Scientist: A tryptophan sits just ahead of the active-site cysteines of bacterial thioredoxin, and the surface around it is the site for an 83-residue helical minibinder.

The target sequence is: MSLIQQLKDQDFNDTISNAKGPVLVDFWAEWCGPCKMMNPVLESLAGELDGSVAIAKLNVDESPDIAQRYSVRGIPTLMLFNNGELVAQRTGAGSQQQVKAFIEQSL

The starting binder sequence is: SVEEIERALRELKEAYKALHRPIMKYITGVQEIMQQLEARGELTGEIRRRLEALFRAGEAVFDRLERVYERKRRRLERALRAQ

Modelled complex:
Amino acid sequence: MSLIQQLKDQDFNDTISNAKGPVLVDFWAEWCGPCKMMNPVLESLAGELDGSVAIAKLNVDESPDIAQRYSVRGIPTLMLFNNGELVAQRTGAGSQQQVKAFIEQSL
Amino acid sequence: SVEEIERALRELKEAYKALHRPIMKYITGVQEIMQQLEARGELTGEIRRRLEALFRAGEAVFDRLERVYERKRRRLERALRAQ
Repeated sequence: MSLIQQLKDQDFNDTISNAKGPVLVDFWAEWCGPCKMMNPVLESLAGELDGSVAIAKLNVDESPDIAQRYSVRGIPTLMLFNNGELVAQRTGAGSQQQVKAFIEQSL
Repeated sequence: SVEEIERALRELKEAYKALHRPIMKYITGVQEIMQQLEARGELTGEIRRRLEALFRAGEAVFDRLERVYERKRRRLERALRAQ
């Protein structure tokens, strides 16, 4: 069972606006090899940061409206939202240490 | 008419989606090459400069698509409100 929420165009805005803490969103697609490398990294961090930072994913092929709204160009892209607003983003695959540092430095 | 304007908005969105995906694949591909070379210590000098230029070229195409799409969308939405 995964703690990671799958977001779509229809529920993205409400999820971000109603979140009680920071939300890290992974933008991905099936054709993206490096995106798959992120899966175990994000699952591990979701468990470690449970109750502190929520982790979610959005498939850019299934949810192109949100991807367009945030001008997602290359994937994987991680966007960190806090208090309903985008506060940081990072492109490219990363180690668990790099992603954790990104989150901590951006809060 | 309202129906004609709404159809034009849907068609514009579909055209955007059709162009957006190959541009994103290009940018992602250039990123992957740069990451692989960097991991091997081979992303240096002229190689870095040329790959960064290819990456920026992809971004420039994406930015142009975004600007054209937003301009056309706003024009159609203004026309719709005038109905």

How do the two fit together?

Colleague: The binder's first helix runs across that tryptophan, Trp31, and reaches the target's Asp61, Pro64 and Asp65. Its second helix meets the target's Gln68 and Arg73. Every structure and every effect on binding here is computed from a modelled interface, not measured.

Scientist: What does changing histidine 20 to isoleucine and threonine 28 to glutamate do to the binder's affinity?

Colleague: It is predicted to lower it sharply. In the starting binder's first helix, His20 only grazes target Val72, while Thr28 rests against target Trp31 and Ile75 and hydrogen bonds to the Ile75 backbone. The variant cannot be placed reliably on the target. A longer, charged glutamate plausibly fits that spot poorly, but either substitution could be responsible. The starting design remains the parent sequence, the best so far, on which variants are built.

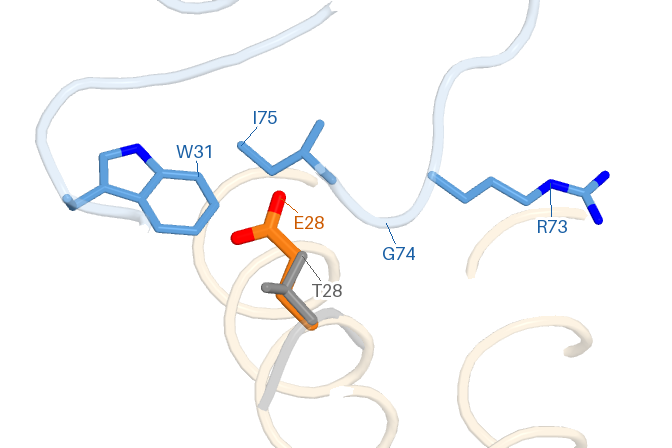
Threonine 28 to glutamate is laid onto the earlier pose, with the old side chain gray, the new one orange, and target Trp31, Arg73, Gly74 and Ile75 blue. Here and below, any dashes link polar atoms that lie close in one sampled model; only those that persist from model to model count as bonds in the text.

Scientist: Is binding preserved in the variant with arginine 21 to alanine and glutamine 31 to lysine?

Colleague: No, predicted binding is greatly reduced. On the first helix, Arg21 forms a salt bridge with target Asp61, and Gln31 hydrogen bonds to target Thr91. Alanine cannot make that bridge, and lysine cannot accept a hydrogen bond as glutamine can. With no dependable model of the bound variant, these are only possible causes. Neither substitution is kept.

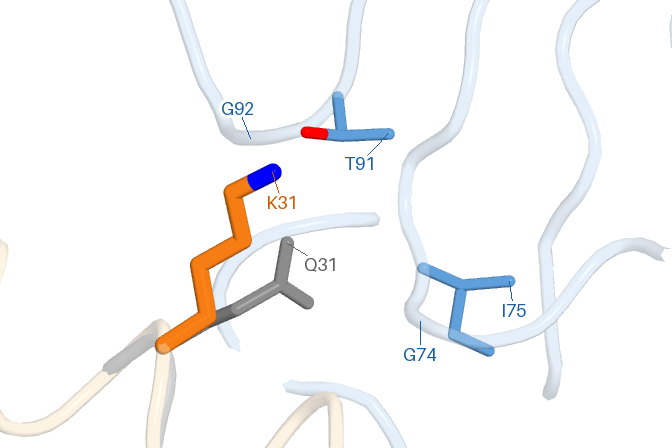
Glutamine 31 to lysine is laid onto the earlier pose near target Gly74, Ile75, Thr91 and Gly92.

Scientist: Is the variant with lysine 25 to arginine and isoleucine 27 to leucine worse at binding than the parent sequence?

Colleague: No, it is predicted to be far better, and it becomes the parent sequence. Both first-helix positions keep their partners, 25 against target Trp31 and 27 against target Arg73. Elsewhere, the binder's Lys17, His20 and Tyr69 gain contacts with the target's Glu62, Pro64 and Asp65, respectively, while binder Glu32 draws back from target Pro34. Arginine's flat, positive tip may suit the tryptophan ring better than lysine's amine, though leucine could share the credit.

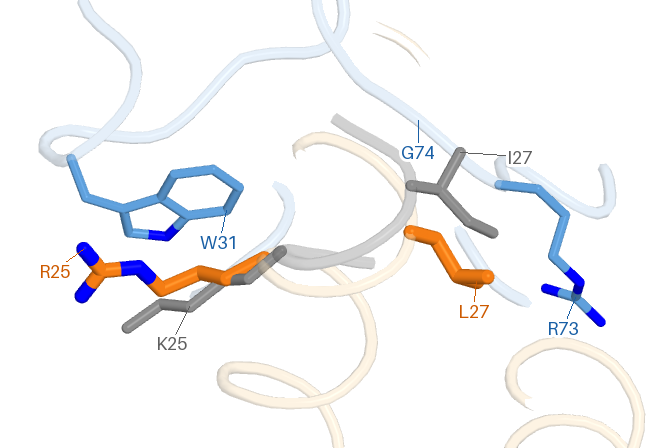
Isoleucine 27 to leucine and lysine 25 to arginine appear with target Trp31, Arg73 and Gly74.

Scientist: Predict the consequence of arginine 25 to serine with phenylalanine 55 to tyrosine for target engagement.

Colleague: Much weaker engagement is expected, so the parent sequence stays. Ser25 still touches target Trp31, but offers little surface and no charge. On the second helix, Tyr55 hydrogen bonds to the backbone of target Arg73, a residue Phe55 only brushes. That gain apparently fails to offset the losses, which include binder Lys17's salt bridge to target Glu62.

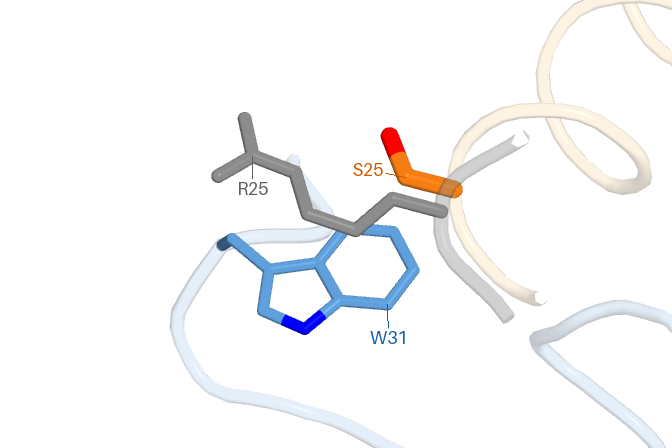
Arginine 25 to serine is shown beside target Trp31.

Scientist: What does arginine 25 to glutamate do to affinity on its own?

Colleague: It lowers predicted affinity and is not kept. Glutamate lies against target Trp31 as arginine does, so the partner is unchanged. The likely difference is chemical: the electron-rich face of an aromatic ring attracts a positive group and is a poor match for a carboxylate.

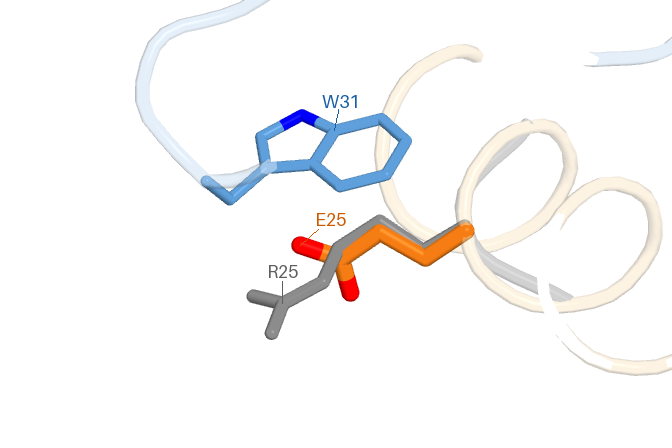
Arginine 25 to glutamate is shown beside target Trp31.

Scientist: Is binding preserved with arginine 25 to leucine?

Colleague: No, it falls steeply in the prediction, and arginine stays. Leucine also contacts target Trp31, but binder Lys17 loses target Glu62, and binder Tyr69 loses its hydrogen bond to target Asp65. Hydrophobic contact alone seems insufficient here. Since neutral leucine fares so badly, charge repulsion cannot be the whole story at this position; arginine's reach and flat shape may matter too.

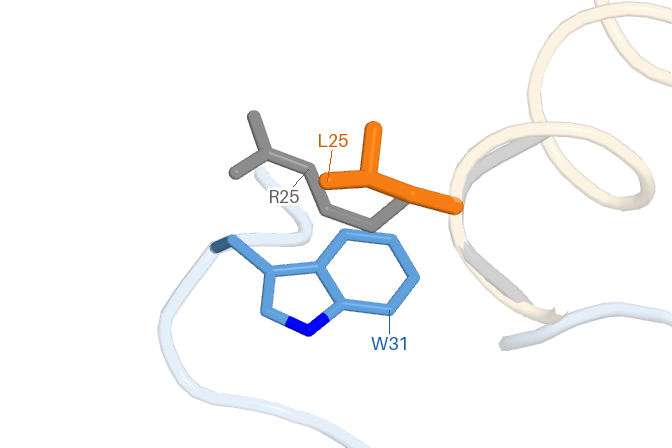
Arginine 25 to leucine is shown beside target Trp31.

Scientist: Is the variant with threonine 28 to arginine and phenylalanine 55 to tyrosine a worse binder than the parent sequence?

Colleague: Yes, it is predicted to be far worse and is set aside. No trustworthy bound arrangement emerges, so its contacts are unknown. Arginine may be too bulky for the place Thr28 occupies against target Trp31 and Ile75. The tyrosine, replacing a phenylalanine at the edge of target Arg73, could also contribute.

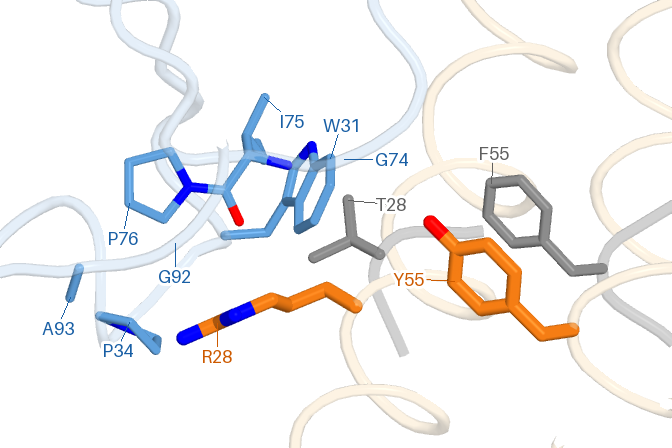
Threonine 28 to arginine and phenylalanine 55 to tyrosine appear with target residues including Trp31, Pro34, Gly74 and Ile75.

Scientist: What should lysine 17 to alanine mean for engagement?

Colleague: Weaker engagement is predicted, so lysine stays. From the first helix, Lys17 lies along target Glu62 and Pro64 and pairs its charge with Glu62. Alanine only skims target Asp61 and Pro64. Although binder Glu32 regains target Pro34, losing both reach and charge at position 17 probably costs more.

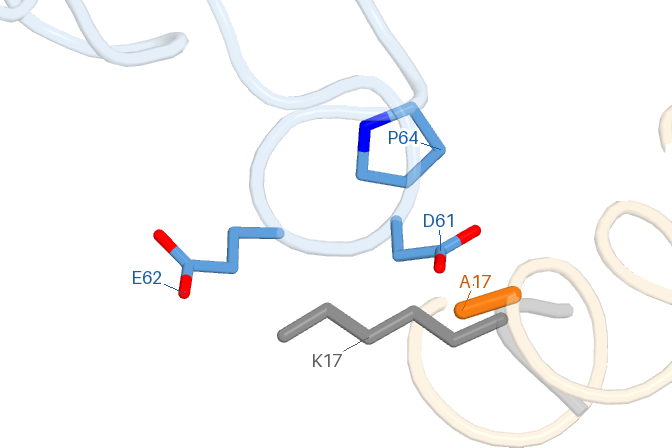
Lysine 17 to alanine is shown with target Asp61, Glu62 and Pro64.

Scientist: What do tyrosine 16 to asparagine and glutamate 32 to aspartate do to affinity?

Colleague: Nothing meaningful; predicted affinity holds steady. On the first helix, position 16 trades contact with target Pro64 for a hydrogen bond to target Gln68, and position 32 loses its faint touch on target Pro34 and Ile75. Binder Lys13 gives up salt bridges to target Asp9 and Asp65, while binder Glu59 gains one to target Arg73. These exchanges may cancel, and the parent sequence is retained.

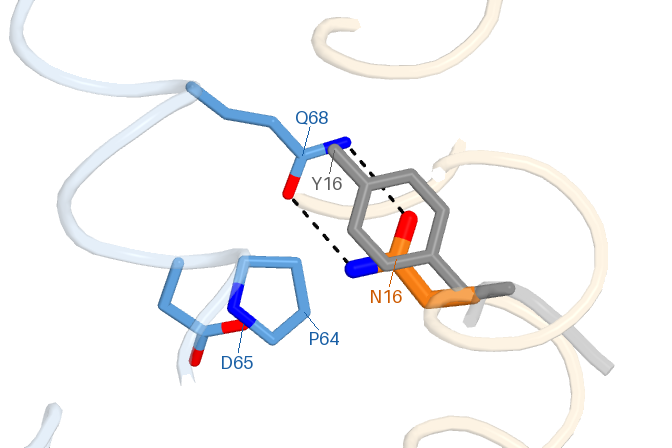
Tyrosine 16 to asparagine is shown with target Pro64, Asp65 and Gln68.

Scientist: Is binding preserved with lysine 17 to asparagine and arginine 21 to tyrosine?

Colleague: No, modelled binding is much reduced, and neither is kept. The binder shifts on the target: Asn17 meets target Gln68, and Tyr21 hydrogen bonds to target Trp31 and Asp61. The salt bridges from Lys17 and Arg21 to target Glu62 and Asp61 are gone. Two neutral side chains seem a poor replacement for two positive ones facing this acidic patch.

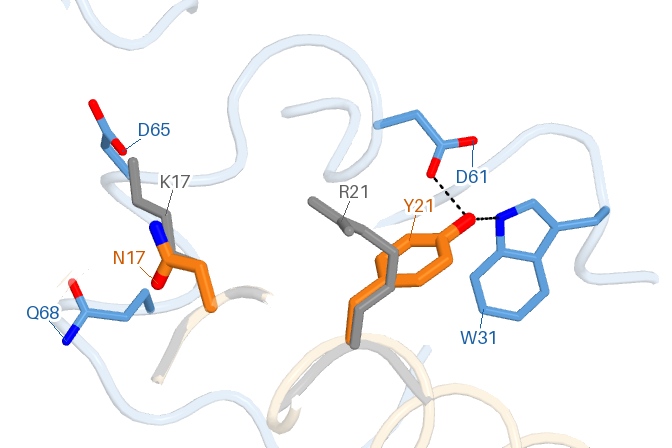
Lysine 17 to asparagine and arginine 21 to tyrosine appear near target Trp31, Asp61, Asp65 and Gln68, with the old binder laid onto the new pose.

Scientist: Does arginine 25 to glutamate with aspartate 63 to glutamate make a worse binder than the parent sequence?

Colleague: Yes, far worse by prediction, and both are dropped. In the parent sequence, Arg25 rests on target Trp31, and Asp63, on the second helix, bridges to target Arg73. The variant has no convincing docked position. Glu25 is already unfavorable alone, and lengthening the acid at 63 may add to the damage, though no contacts confirm that.

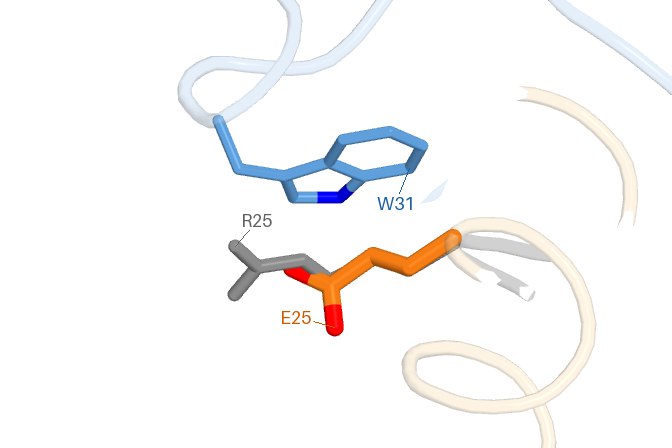
Arginine 25 to glutamate is drawn with target Trp31.

Scientist: Predict how glutamate 66 to leucine affects engagement.

Colleague: No real change is expected, and the parent sequence stands. On the second helix, Glu66 leans on target Gln68 and forms a salt bridge with target Arg73. Leucine keeps only the Gln68 contact. The bridge therefore looks dispensable, perhaps because binder Asp63 also pairs with that arginine.

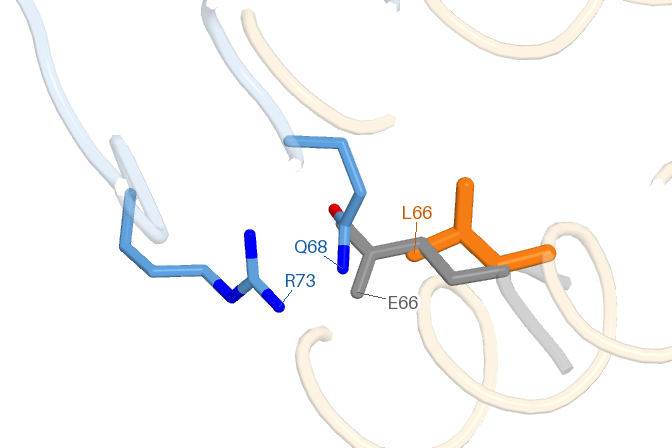
Glutamate 66 to leucine is shown with target Gln68 and Arg73.

Scientist: What happens to affinity with threonine 28 to serine and glutamine 31 to serine?

Colleague: Predicted affinity drops, so neither carries forward. Ser28 keeps target Trp31 and the hydrogen bond to the Ile75 backbone, but nestles against target Gly74 instead of Ile75. Binder Ser31 loses glutamine's light contacts with target Arg73, Gly74 and Thr91. Threonine's methyl group may supply packing that a hydroxyl alone cannot, although this pair does not isolate it.

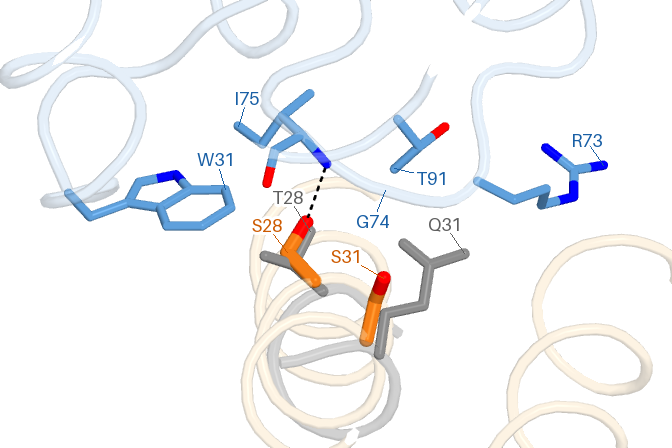
Threonine 28 to serine and glutamine 31 to serine appear with target Trp31, Arg73, Gly74, Ile75 and Thr91.

Scientist: Does binding hold up with lysine 17 to isoleucine and arginine 21 to glycine?

Colleague: No, it is computed to be far weaker, and the variant is discarded. Ile17 keeps target Pro64 but loses Glu62. Gly21 hardly reaches target Trp31 and Asp61, both of which arginine lies against. Both salt bridges to the acidic patch disappear again, and flexible glycine may also destabilize the helix.

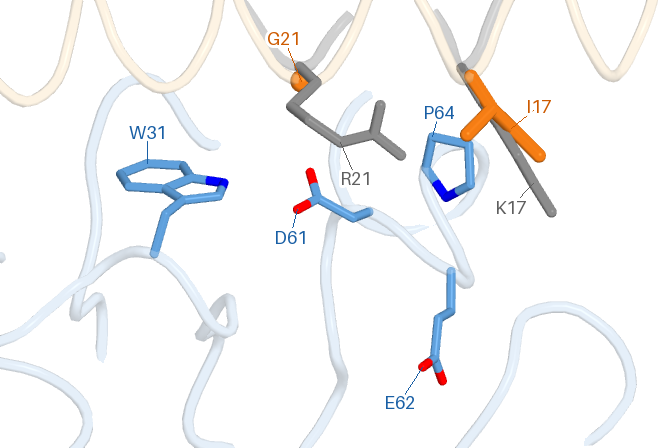
Lysine 17 to isoleucine and arginine 21 to glycine appear with target Trp31, Asp61, Glu62 and Pro64.

Scientist: Is the variant with tyrosine 16 to glutamine and lysine 17 to tryptophan worse than the parent sequence?

Colleague: No, predicted binding is equivalent, and the parent sequence stays. Gln16 leaves target Pro64 and just brushes Gln68. Trp17 lacks lysine's salt bridge but spreads over target Val60, Pro64 and Ala67, while binder His20 gains a hydrogen bond to the backbone of target Val72. In this pairing, broad contact may stand in for charge at position 17.

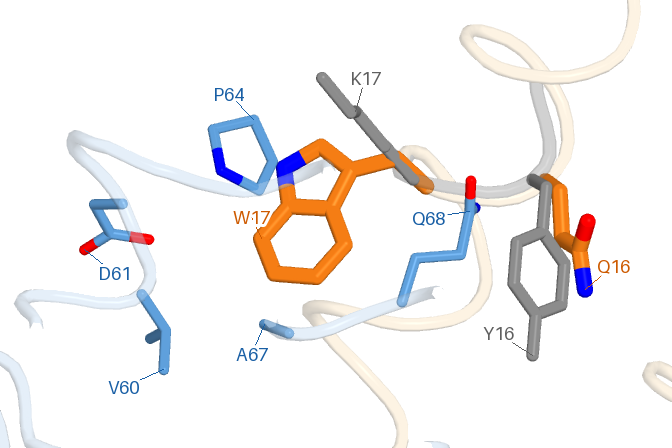
Lysine 17 to tryptophan and tyrosine 16 to glutamine appear near target Val60, Pro64, Ala67 and Gln68, with the old binder laid onto the new pose.

Scientist: What is the consequence of glutamate 66 to aspartate for engagement?

Colleague: Probably none, according to the prediction, so glutamate stays. The shorter acid still touches target Gln68 and bridges to Arg73, though binder Lys17 loses its bridge to target Glu62. Together with the leucine variant, this suggests a tolerant position.

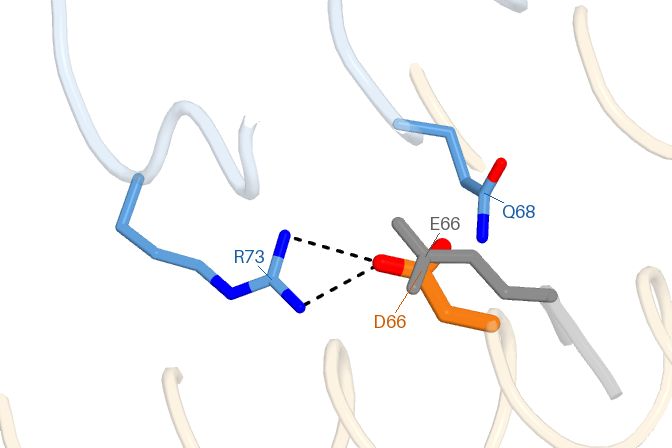
Glutamate 66 to aspartate is shown with target Gln68 and Arg73.

Scientist: What do glutamate 32 to valine and phenylalanine 62 to glutamine do to affinity?

Colleague: Predicted affinity is about the same, and neither is adopted. Val32, like glutamate, only grazes target Pro34. On the second helix, Gln62 lies against target Arg73 as phenylalanine does. Binder Met24 loses contact with that arginine, while binder Gln31 gains a hydrogen bond to its backbone. An aromatic ring seems unnecessary at binder position 62.

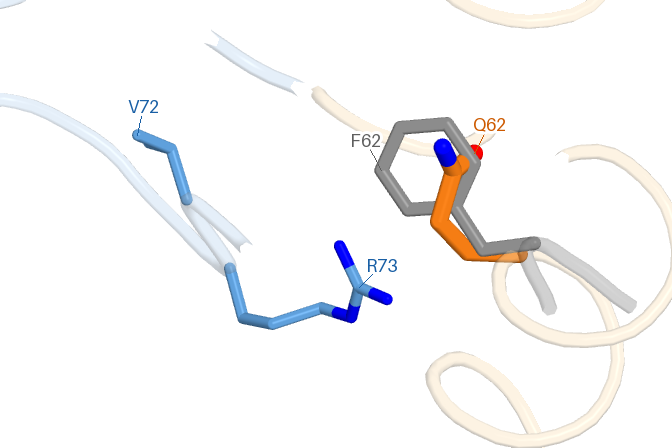
Phenylalanine 62 to glutamine is shown with target Val72 and Arg73.

Scientist: Is binding preserved with glutamate 32 to tyrosine and glutamate 70 to asparagine?

Colleague: It is predicted to be preserved and improved, making this the new parent sequence. Both glutamates make only marginal contact. Tyr32 now settles against target Pro34, and Asn70, on the second helix, hydrogen bonds to target Gln68. Binder Tyr69 also adds packing against target Asp65. Aromatic rings often sit well on proline, and amides pair readily, so either substitution could explain the gain.

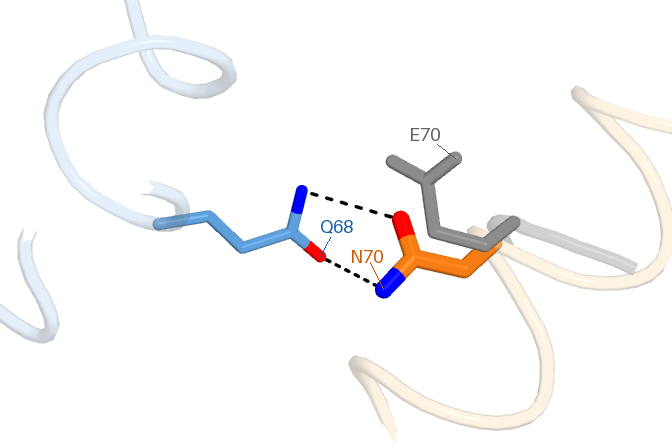
Glutamate 70 to asparagine is shown beside target Gln68.

Scientist: Is the phenylalanine 62 to leucine variant worse at binding than that parent sequence?

Colleague: No, it is predicted to be better, and leucine is kept. Both side chains rest against target Arg73, and binder His20 loses its contact with target Pro64, so the contacts do not explain the gain. Leucine may simply fit better along the arginine's hydrocarbon stem.

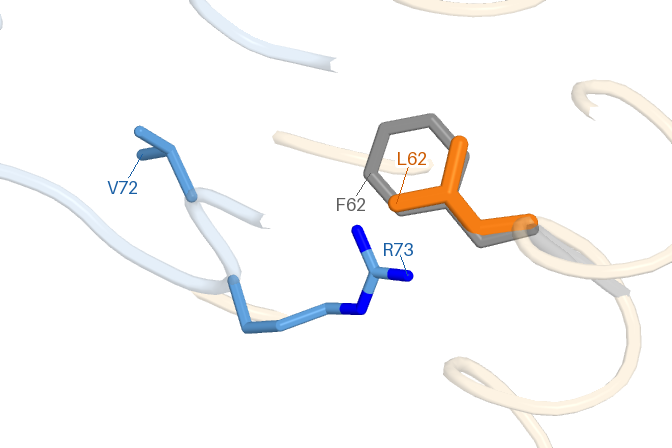
Phenylalanine 62 to leucine is shown with target Val72 and Arg73.

Scientist: Which design comes out best overall?

Colleague: That one, with predicted binding far better than the start. It carries lysine 25 to arginine, isoleucine 27 to leucine, glutamate 32 to tyrosine, phenylalanine 62 to leucine and glutamate 70 to asparagine.

Its sequence is: SVEEIERALRELKEAYKALHRPIMRYLTGVQYIMQQLEARGELTGEIRRRLEALFRAGEAVLDRLERVYNRKRRRLERALRAQ

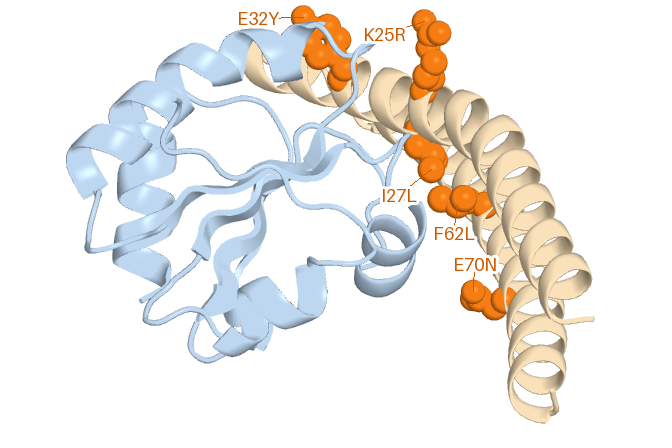
The whole final complex shows the target in pale blue and the binder in pale orange, with side chains that differ from the start as orange spheres.

Scientist: So what does this target want from a binder?

Colleague: The predictions favor surrounding target Trp31 with the binder's Arg21, Met24, Arg25 and Thr28. The clearest case is arginine at 25. Threonine at 28 offers compact packing and a hydrogen bond to the target's backbone, and arginine at 21 also pairs with target Asp61, but their support comes from paired substitutions, and Met24 is never varied. Binder position 17 seems to need reach, from lysine or possibly tryptophan.

Around target Arg73, the favored design has leucines at 27 and 62 and aspartate at 63. At the edges, tyrosine at 32 against target Pro34 and asparagine at 70 against target Gln68 are favored together, while binder positions 16 and 66 appear tolerant. The predictions argue against glutamate or leucine at 25 and alanine at 17 and, less directly, against removing the arginine at 21 or putting a long, charged side chain at 28.